# A two-helix minibinder against a response regulator

A phenylalanine stands on one helix of the target, its ring close to a valine, a proline and a second phenylalanine. What should a binder put against such a surface, and against the more polar stretch beyond it? Our target is a response regulator from Pseudomonadota, containing a CheY-like receiver domain and a helix-turn-helix DNA-binding domain. Our binder has 63 residues in two helices.

Target sequence: MSSTPPYAIILDDHPLVARGVAEFLRSLRPDMEMRLATDAADCLQQVATHGAPALALIDFWLAEGAALGLIAQLRASCPGTAIAVMSGDDDPLLSERARASGAHGFLHKQDSPNTFAQAVHALLGGLTWFVPAGRVQPGGLRSRELPVTPAELGLSTRQGEILALVLLGQPNKRIALDLTLSESTVKEHVTAILQRLGARNRIEAITQLRGRRLVLATGPAG

Starting binder: SEERAIRRGRILFNMYMELAALQEEFDEVGPGLDEEAKAEGKKDLEQAKQWAIEKHQKQLAAL

Predicted structure:
């Protein structure tokens, strides 16, 4: 009977992600210890000190670059370890790159707790977990430039103009100058735009629409 | 209970992941903003974080 409990190592230099993952894994597997590492060297040192983990959850993007080298090292030195890559990046090719690098799974940081639990359960059971890339969008645009109109977002033409400048990162003062409005009027419009988008703040709205190209109407109102 | 501990873990997971996503979105977008827009975005970020904390604290209290 082993006297050393199994452990998971979590490598993410974002402390909130590491804490959230650790808290959840602890609730799922109270028999496992949770260890946090801040970079690849720390991760390897902990493995050298404590032996091979049962599970390694590794952020795809480390401060020193993609985690591909670390994954290869863990595969070689820890052949029994389940290795999963985590990413907040919605690039569909990252899951395939993680698979090609030798990882056993790929998890989105936006996945629900139930999806995360299913993935961890599968990985600890010796299975792989890769979410298929989504369907390729018909229509020929780059994945980051899908068109959308203000009307499709539930916005007026004026709100669309303001949103376009918000997406360019312009502050309310600059938007007011560009559109010949008062700053207070722009602020009211931004608040209404956020409500229509279901965004809790300006940054969330910008990020929700990063992969979209806002198309302002130039023809007859429709 | 074991079921209650799992529900607590899910709530905390959701809270920390939401807080992390908010911070990460600001960190990705912020460098492209001038100083005034960064200040507005930071205020929005802190308000969103506070809202997320309060939301999840209510869920934890209901366990």
């Amino acid at each position: 009977m082993s006297s050393t409990p199994p452990y998971a190592i979590i490598l993410d230099d974002h402390p909130l992600v590491a804490r959230g993952v650790a808290e959840f894994l602890r609730s799922l597997r109270p028999d496992m210890e949770m260890r946090l590492a801040t970079d690849a060297a720390d991760c390897l040192q902990q493995v050298a000190t404590h032996g091979a983990p049962a599970l390694a959850l590794i952020d795809f993007w480390l401060a020193e670059g993609a985690a591909l080298g670390l994954i290869a090292q863990l595969r070689a030195s820890c052949p029994g370890t389940a290795i999963a890559v985590m990413s907040g990046d919605d690039d569909p090719l990252l899951s395939e790159r993680a698979r090609a690098s030798g990882a056993h799974g790929f998890l989105h940081k936006q996945d629900s707790p139930n999806t995360f639990a299913q993935a961890v359960h599968a990985l600890l059971g010796g299975l792989t977990w890769f979410v298929p890339a989504g369907r390729v969008q018909p229509g020929g645009l780059r994945s980051r430039e899908l068109p959308v109109t203000p009307a499709e977002l539930g916005l007026s033409t004026r709100q669309g103009e303001i949103l376009a400048l918000v997406l360019l990162g312009q502050p309310n003062k600059r938007i007011a100058l560009d559109l010949t409005l008062s700053e207070s009027t722009v602020k009211e419009h931004v608040t209404a735009i956020l409500q229509r988008l279901g965004a809790r703040n300006r940054i969330e709205a910008i990020t929700q629409l990063r992969g979209r190209r806002l198309v302002l109407a130039t023809g007859p109102a429709g | 209970s074991e079921e209650r501990a799992i529900r607590r873990g899910r709530i905390l997971f959701n809270m920390y992941m939401e807080l992390a996503a908010l911070q990460e979105e600001f960190d990705e977008v912020g460098p492209g903003l001038d100083e005034e827009a960064k200040a507005e975005g930071k205020k929005d970020l802190e308000q969103a974080k506070q809202w997320a904390i309060e939301k999840h604290q209510k869920q934890l209290a209901a366990l």

All structures and outcomes here are computed rather than measured, so real binding may differ.

At the start, the binder's helix 1 lays Phe13 against that ring, target Phe24, and runs on toward target Thr207 and Arg210. Helix 2 returns past target Pro171, Asn201 and Arg202. Each round makes one or two replacements in the baseline, the best binder so far, and is judged against it.

## Where the helices meet the target

Round 1. Which direction does predicted binding move with p.Ala48Val?

Result: Nowhere; it stays about flat. In helix 2, Ala48 only grazes target Asn201, whereas the larger valine rests on target Ile203. The binder shifts, gaining some contacts but losing salt bridges to target Arg200 and Arg210. Gains and losses may cancel, and the baseline stays.

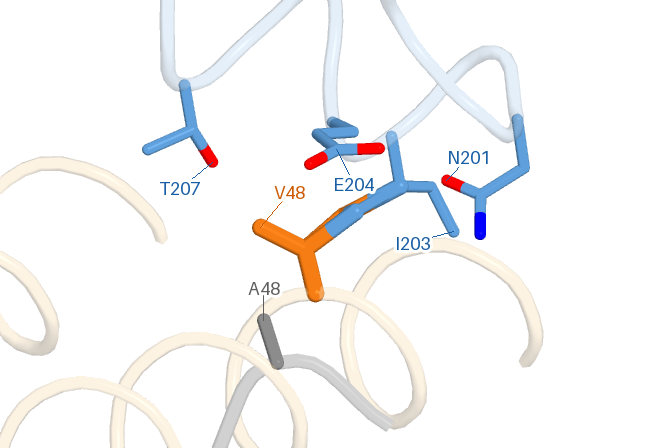
The p.Ala48Val site, with the old side chain gray, the new one orange, and target Asn201, Ile203, Glu204 and Thr207 blue. Only one of the repeated predictions is pictured each time, with dashes for its possible hydrogen bonds; the text goes by what most predictions agree on, which may be fewer bonds.

Round 2. How does p.Phe13Thr compare with the baseline?

Result: It is predicted to underperform by a wide margin. The binder's Phe13 nestles among target Val21, Phe24, Pro113 and Phe116, but with threonine the binder cannot be placed reliably. A short, partly polar side chain probably leaves too much of this hydrophobic patch uncovered. We keep phenylalanine.

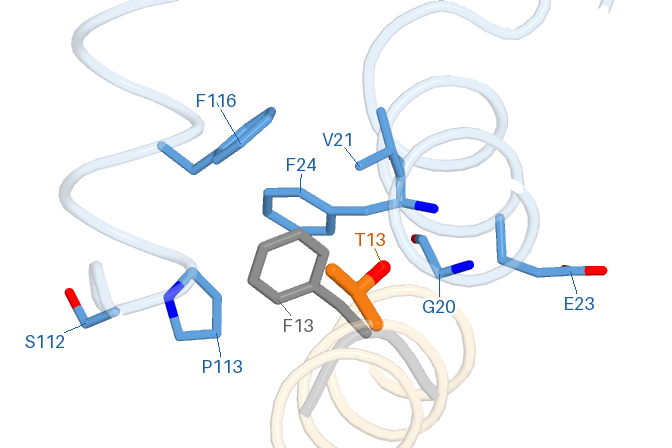
The p.Phe13Thr variant laid onto the earlier pose, near target Val21, Phe24, Pro113 and Phe116.

## The N-terminal end of helix 1

Round 3. What is the expected binding consequence of p.Ala5Arg?

Result: Improvement, and a large one. Ala5 hardly reaches target Ser27. Arginine hydrogen-bonds to that serine's backbone and lies against both it and target Pro30, so its length and polar tip may secure this end of the helix. The pose shifts, giving up salt bridges to target Arg200 and Arg210 and a contact with target Ile206. Arg5 enters the baseline.

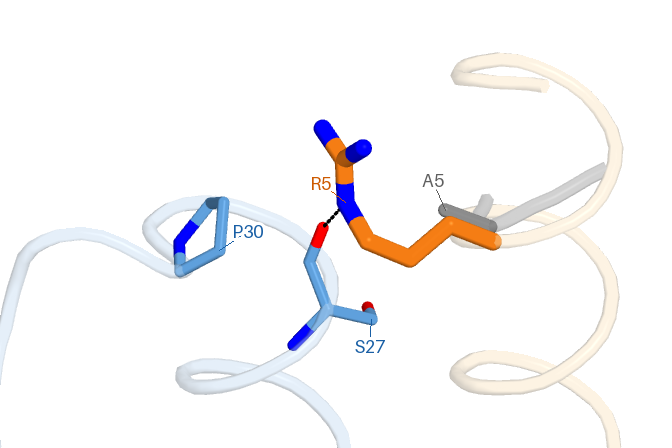
The p.Ala5Arg site beside target Ser27 and Pro30, with the old binder laid onto the new pose.

Round 4. Could you tell me whether p.Ile6Pro improves affinity?

Result: No, predicted affinity drops sharply. The binder's Ile6 leans on target Leu28, while the proline variant yields no trustworthy pose. Proline lacks the backbone NH used in helical hydrogen bonding, so it may distort the helix as well as disturb that contact. Isoleucine stays.

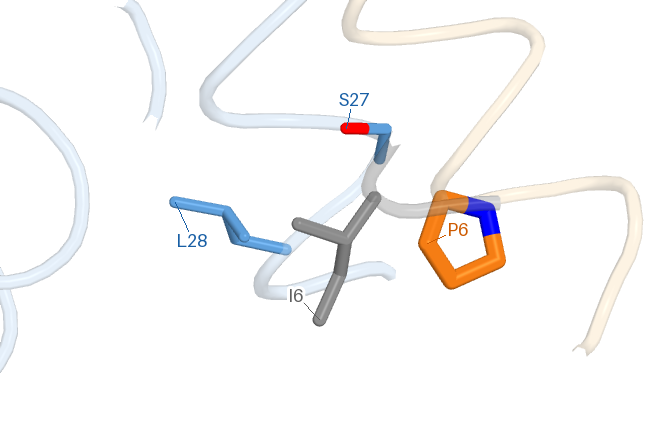
The p.Ile6Pro site with target Ser27 and Leu28.

## Along the face of helix 1

Round 5. Which way does modelled binding move with p.Asn14Tyr?

Result: It stays roughly level. Asparagine and tyrosine both sit against target Pro113, so the ring finds no new partner. Elsewhere, binder Glu25 settles against target Thr207 and binder Glu28 regains its salt bridge to target Arg210, without evident benefit. The baseline is unchanged.

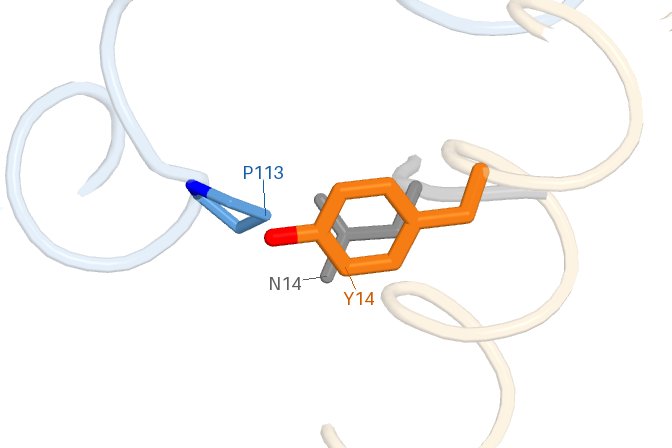
The p.Asn14Tyr site next to target Pro113.

Round 6. How does p.Phe13Glu + p.Asp44Asn fare against the baseline?

Result: It is expected to fall far short. In the baseline, Phe13 touches target Val21, Phe24 and Pro113, and Asp44 in helix 2 meets target Asn201 and Ile203. The variant has no dependable pose. A charge in the hydrophobic patch is a plausible cause, but we cannot separate the two replacements. Neither is kept.

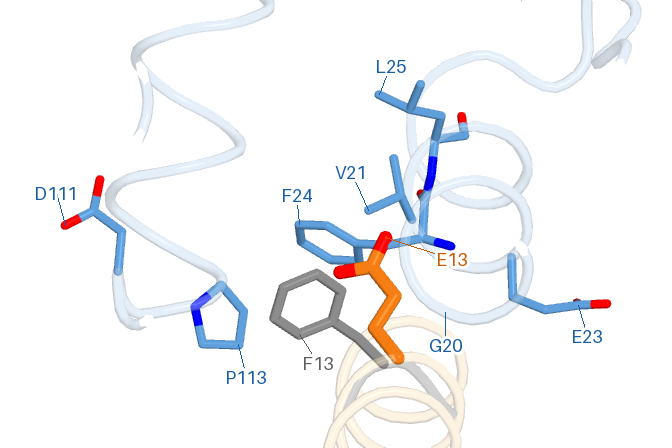
The p.Phe13Glu replacement laid onto the earlier pose, near target Val21, Glu23, Phe24 and Pro113.

Round 7. What verdict describes the predicted effect of p.Arg10Glu + p.Glu25Ser?

Result: Improvement, by a wide margin. Glu10 lies against target Phe24 and Pro113 as arginine did, though without the hydrogen bond to target Asn114. Ser25 preserves glutamate's hydrogen bond to target Thr207 and also fits against that residue.

Meanwhile binder Leu22 reaches target Thr207, binder Glu24 forms a salt bridge with target Arg210, and binder Val29 meets target Leu168, while binder Ala20 leaves target Leu16. The smaller serine may let the helix settle closer, but neither replacement is tested alone. Both join the baseline.

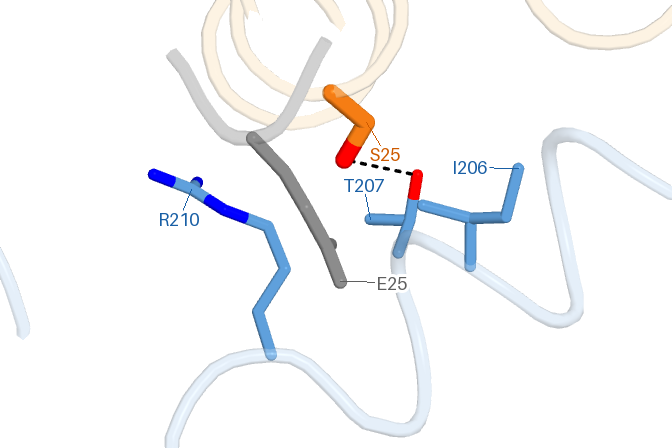
The p.Glu25Ser site with target Ile206, Thr207 and Arg210.

## Helix 2 beside target Ile203

Round 8. Can anyone tell me whether p.Gly41Leu improves affinity?

Result: Yes, predicted affinity improves. Gly41 scarcely brushes target Ile203, whereas leucine puts a hydrophobic side chain against it. Leucine also favors a helix more than glycine does, and both effects may help. Binder Asp44 gains a hydrogen bond to the backbone of target Arg202 and binder Ala48 meets target Glu204, although binder Phe26 leaves target Ile203. Leu41 is carried forward.

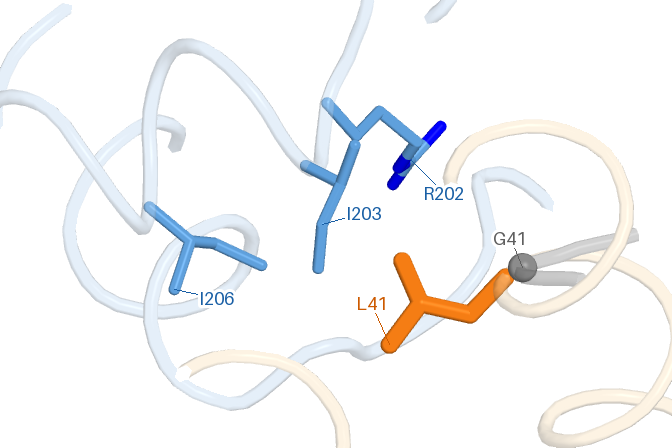
The p.Gly41Leu site with target Arg202, Ile203 and Ile206.

Round 9. Which direction does computed binding take with p.Asp44Tyr?

Result: Steeply downward. Asp44 sits against target Asn201 and Ile203 and hydrogen-bonds to the backbone of target Arg202. Tyrosine touches all three and retains a backbone hydrogen bond to Asn201, but loses the bond to Arg202. Binder Trp51 also leaves target Glu204, while binder Leu22 and Leu41 gain contacts. A small carboxylate probably suits the exposed backbone at the start of this target helix better than a bulky ring does. Aspartate stays.

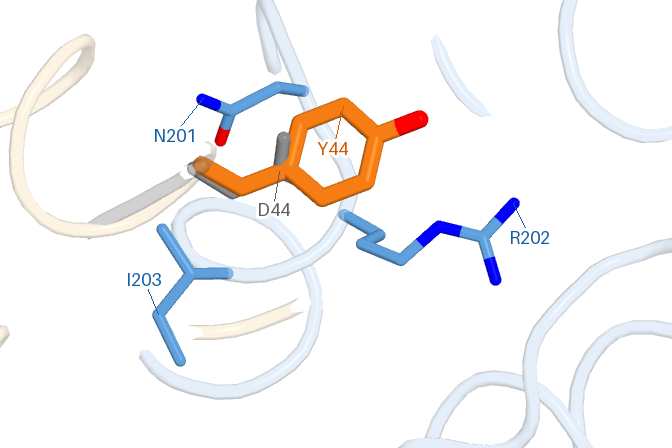
The p.Asp44Tyr site with target Asn201, Arg202 and Ile203.

## Target Leu16 and the rim

Round 10. How does p.Lys49Gly measure up to the baseline?

Result: It is predicted to be about equal. Lys49, in helix 2, only skims target Leu16, and glycine makes no lasting contact. There seems to be little interaction to lose, and the baseline stands.

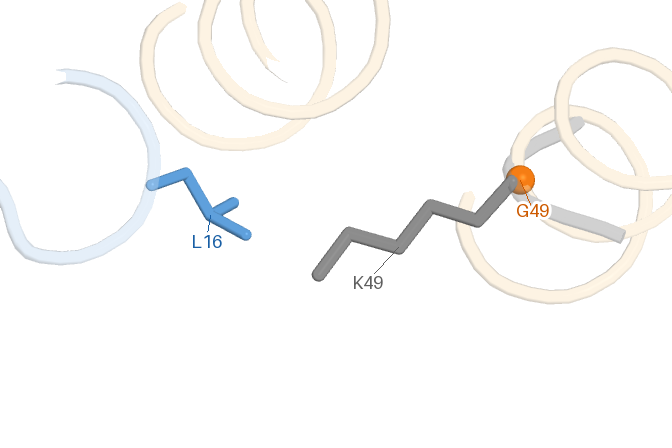
The p.Lys49Gly site with target Leu16.

Round 11. What is the modelled binding consequence of p.Leu19Tyr?

Result: Decline. Both side chains at this helix 1 position rest on target Leu16, so the contacts do not explain the drop. Perhaps the larger, hydroxyl-bearing ring fits less comfortably. We keep leucine.

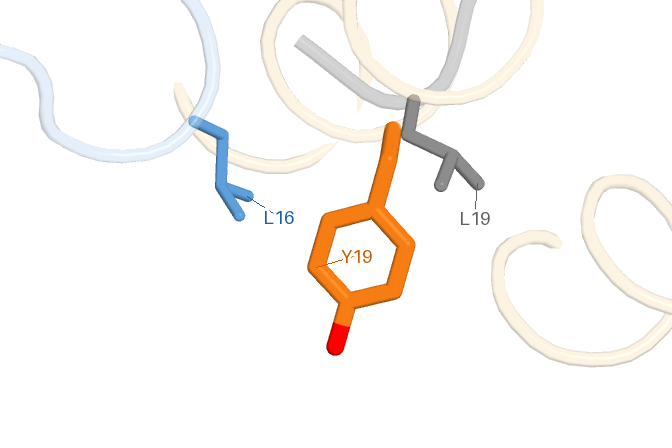
The p.Leu19Tyr site with target Leu16.

Round 12. Would you say that p.Lys58Ala improves affinity?

Result: No, predicted affinity is about steady. Near the end of helix 2, neither lysine nor alanine holds a contact with the target, which probably explains the indifference. Lysine remains.

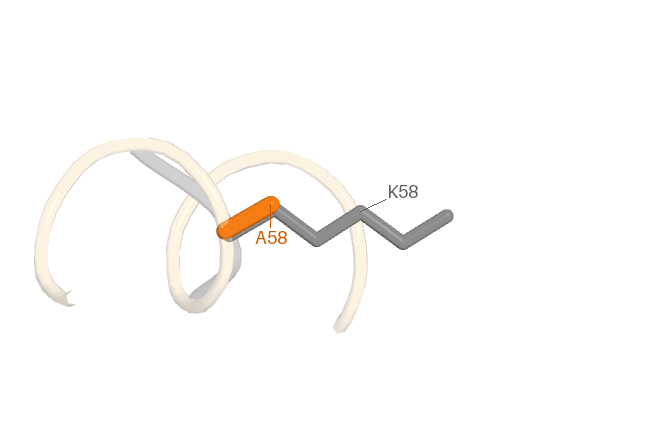
The p.Lys58Ala site, with no target residue near enough to draw.

## The patch around target Phe24 and Pro113

Round 13. Where does predicted binding go with p.Phe13Val + p.Asn14Asp?

Result: Downward. Valine retains phenylalanine's contacts with target Gly20, Phe24 and Pro113 but misses target Val21 and Phe116. Binder position 14 only grazes target Pro113, before and after. Binder Leu19 leaves target Leu16, and new salt bridges from binder Glu40 and Asp44 to target Arg202 apparently do not compensate. The pair is set aside.

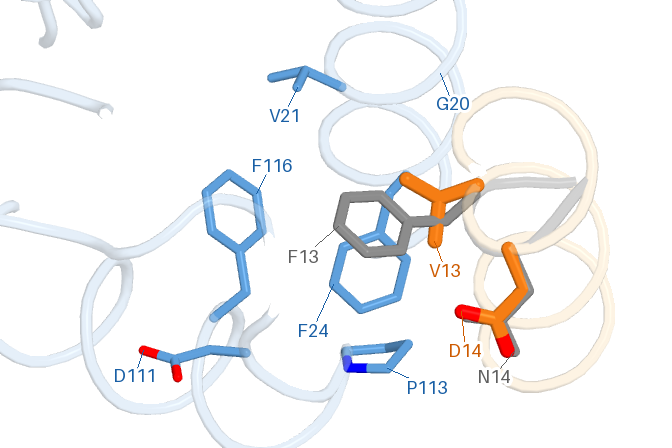
The p.Phe13Val + p.Asn14Asp sites with target Gly20, Val21, Phe24, Pro113 and Phe116.

Round 14. How does p.Phe13Met + p.Met17Phe compare with the baseline?

Result: It is expected to roughly match it. Like valine, Met13 misses target Val21 and Phe116, and binder Leu19 again leaves target Leu16. But where Met17 touches only target Val17, Phe17 also reaches target Gly20, Val21 and Lys109. A ring one helical turn along may make up for the one removed, though neither replacement is tested alone. The baseline holds.

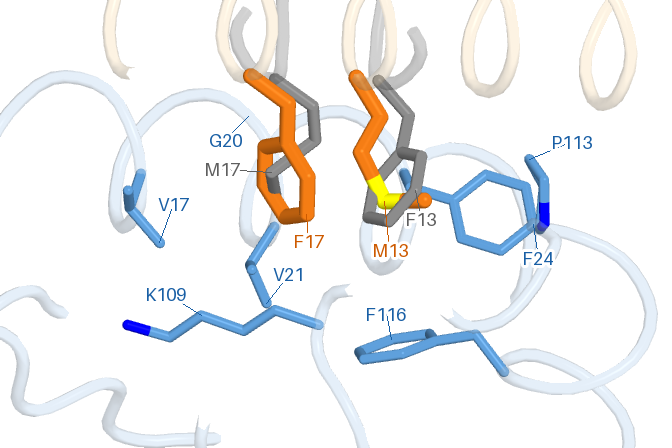
The p.Phe13Met + p.Met17Phe sites with target Val17, Gly20, Val21, Phe24, Lys109, Pro113 and Phe116.

Round 15. What verdict gives the predicted effect of p.Asn14Asp?

Result: Negligible. Aspartate, like asparagine, just brushes target Pro113, and it is not adopted. Now think back to round 13: since this replacement is about neutral alone, the valine probably caused that decline.

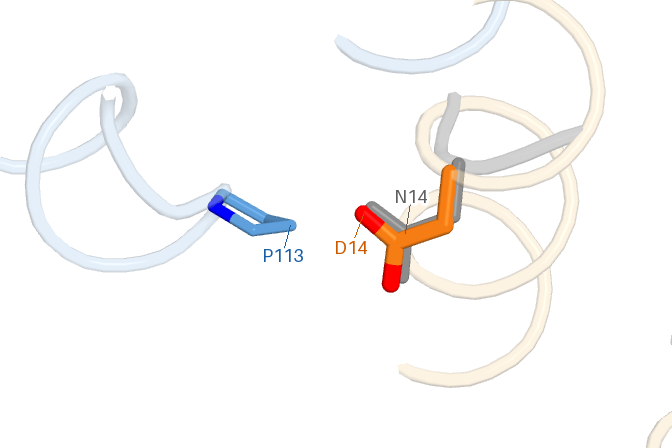
The p.Asn14Asp site with target Pro113.

## Beside target Thr207 and Arg210

Round 16. Could you tell me whether p.Glu28Lys improves affinity?

Result: No, computed affinity holds about steady. Glu28, late in helix 1, forms a salt bridge with target Arg210, whereas lysine finds no stable partner. The bridge from binder Glu24 to the same arginine also disappears. These pairs may be worth little because water competes for the charges. Glutamate stays.

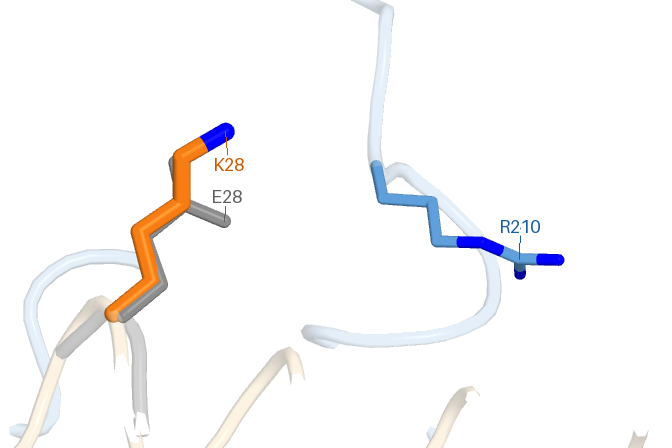
The p.Glu28Lys site with target Arg210.

Round 17. Which direction does expected binding move with p.Ser25Thr?

Result: Nowhere to speak of. Both side chains hydrogen-bond to target Thr207 and lie against it and target Ile203. Threonine, with its extra methyl, also reaches target Ile206, and binder Phe26 and Leu45 meet target Ile203. More contacts need not mean a better prediction, and serine stays.

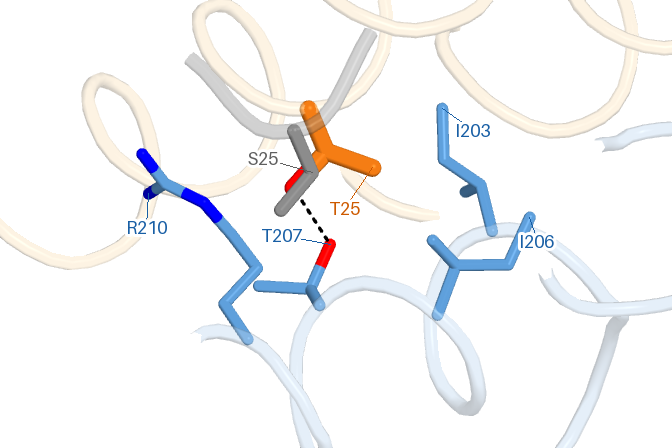
The p.Ser25Thr site with target Ile203, Ile206, Thr207 and Arg210.

## The whole interface

The best design of the series carries p.Ala5Arg + p.Arg10Glu + p.Glu25Ser + p.Gly41Leu. It is predicted to bind far better than the start, and its interface is modelled with confidence.

Final binder: SEERRIRRGEILFNMYMELAALQESFDEVGPGLDEEAKAELKKDLEQAKQWAIEKHQKQLAAL

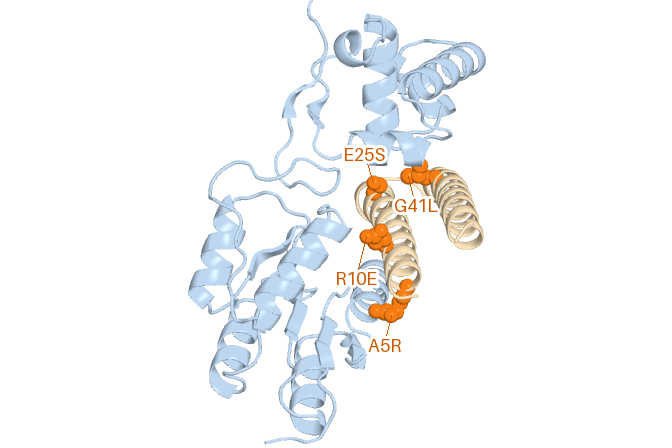
The whole final complex, with the target pale blue, the binder pale orange, and side chains that differ from the start as orange spheres.

So what does this target want? In the binder's helix 1, the predictions favor a large hydrophobic side chain at position 13, with phenylalanine covering target Val21, Phe24, Pro113 and Phe116; methionine there does about as well when paired with Phe17. They favor arginine at 5, reaching the backbone of target Ser27, with isoleucine retained at 6 and leucine at 19. Glu10 and Ser25 are favored together, and threonine serves about equally as the small hydroxyl-bearing partner for target Thr207. In helix 2, they favor leucine at 41 against target Ile203 and aspartate at 44 against the backbone of target Arg202.

Binder positions 14, 28, 48, 49 and 58 tolerate the replacements tried, and salt bridges to target Arg210 appear dispensable. The predictions argue against a small or polar residue at 13, proline at 6, and tyrosine at 19 or 44.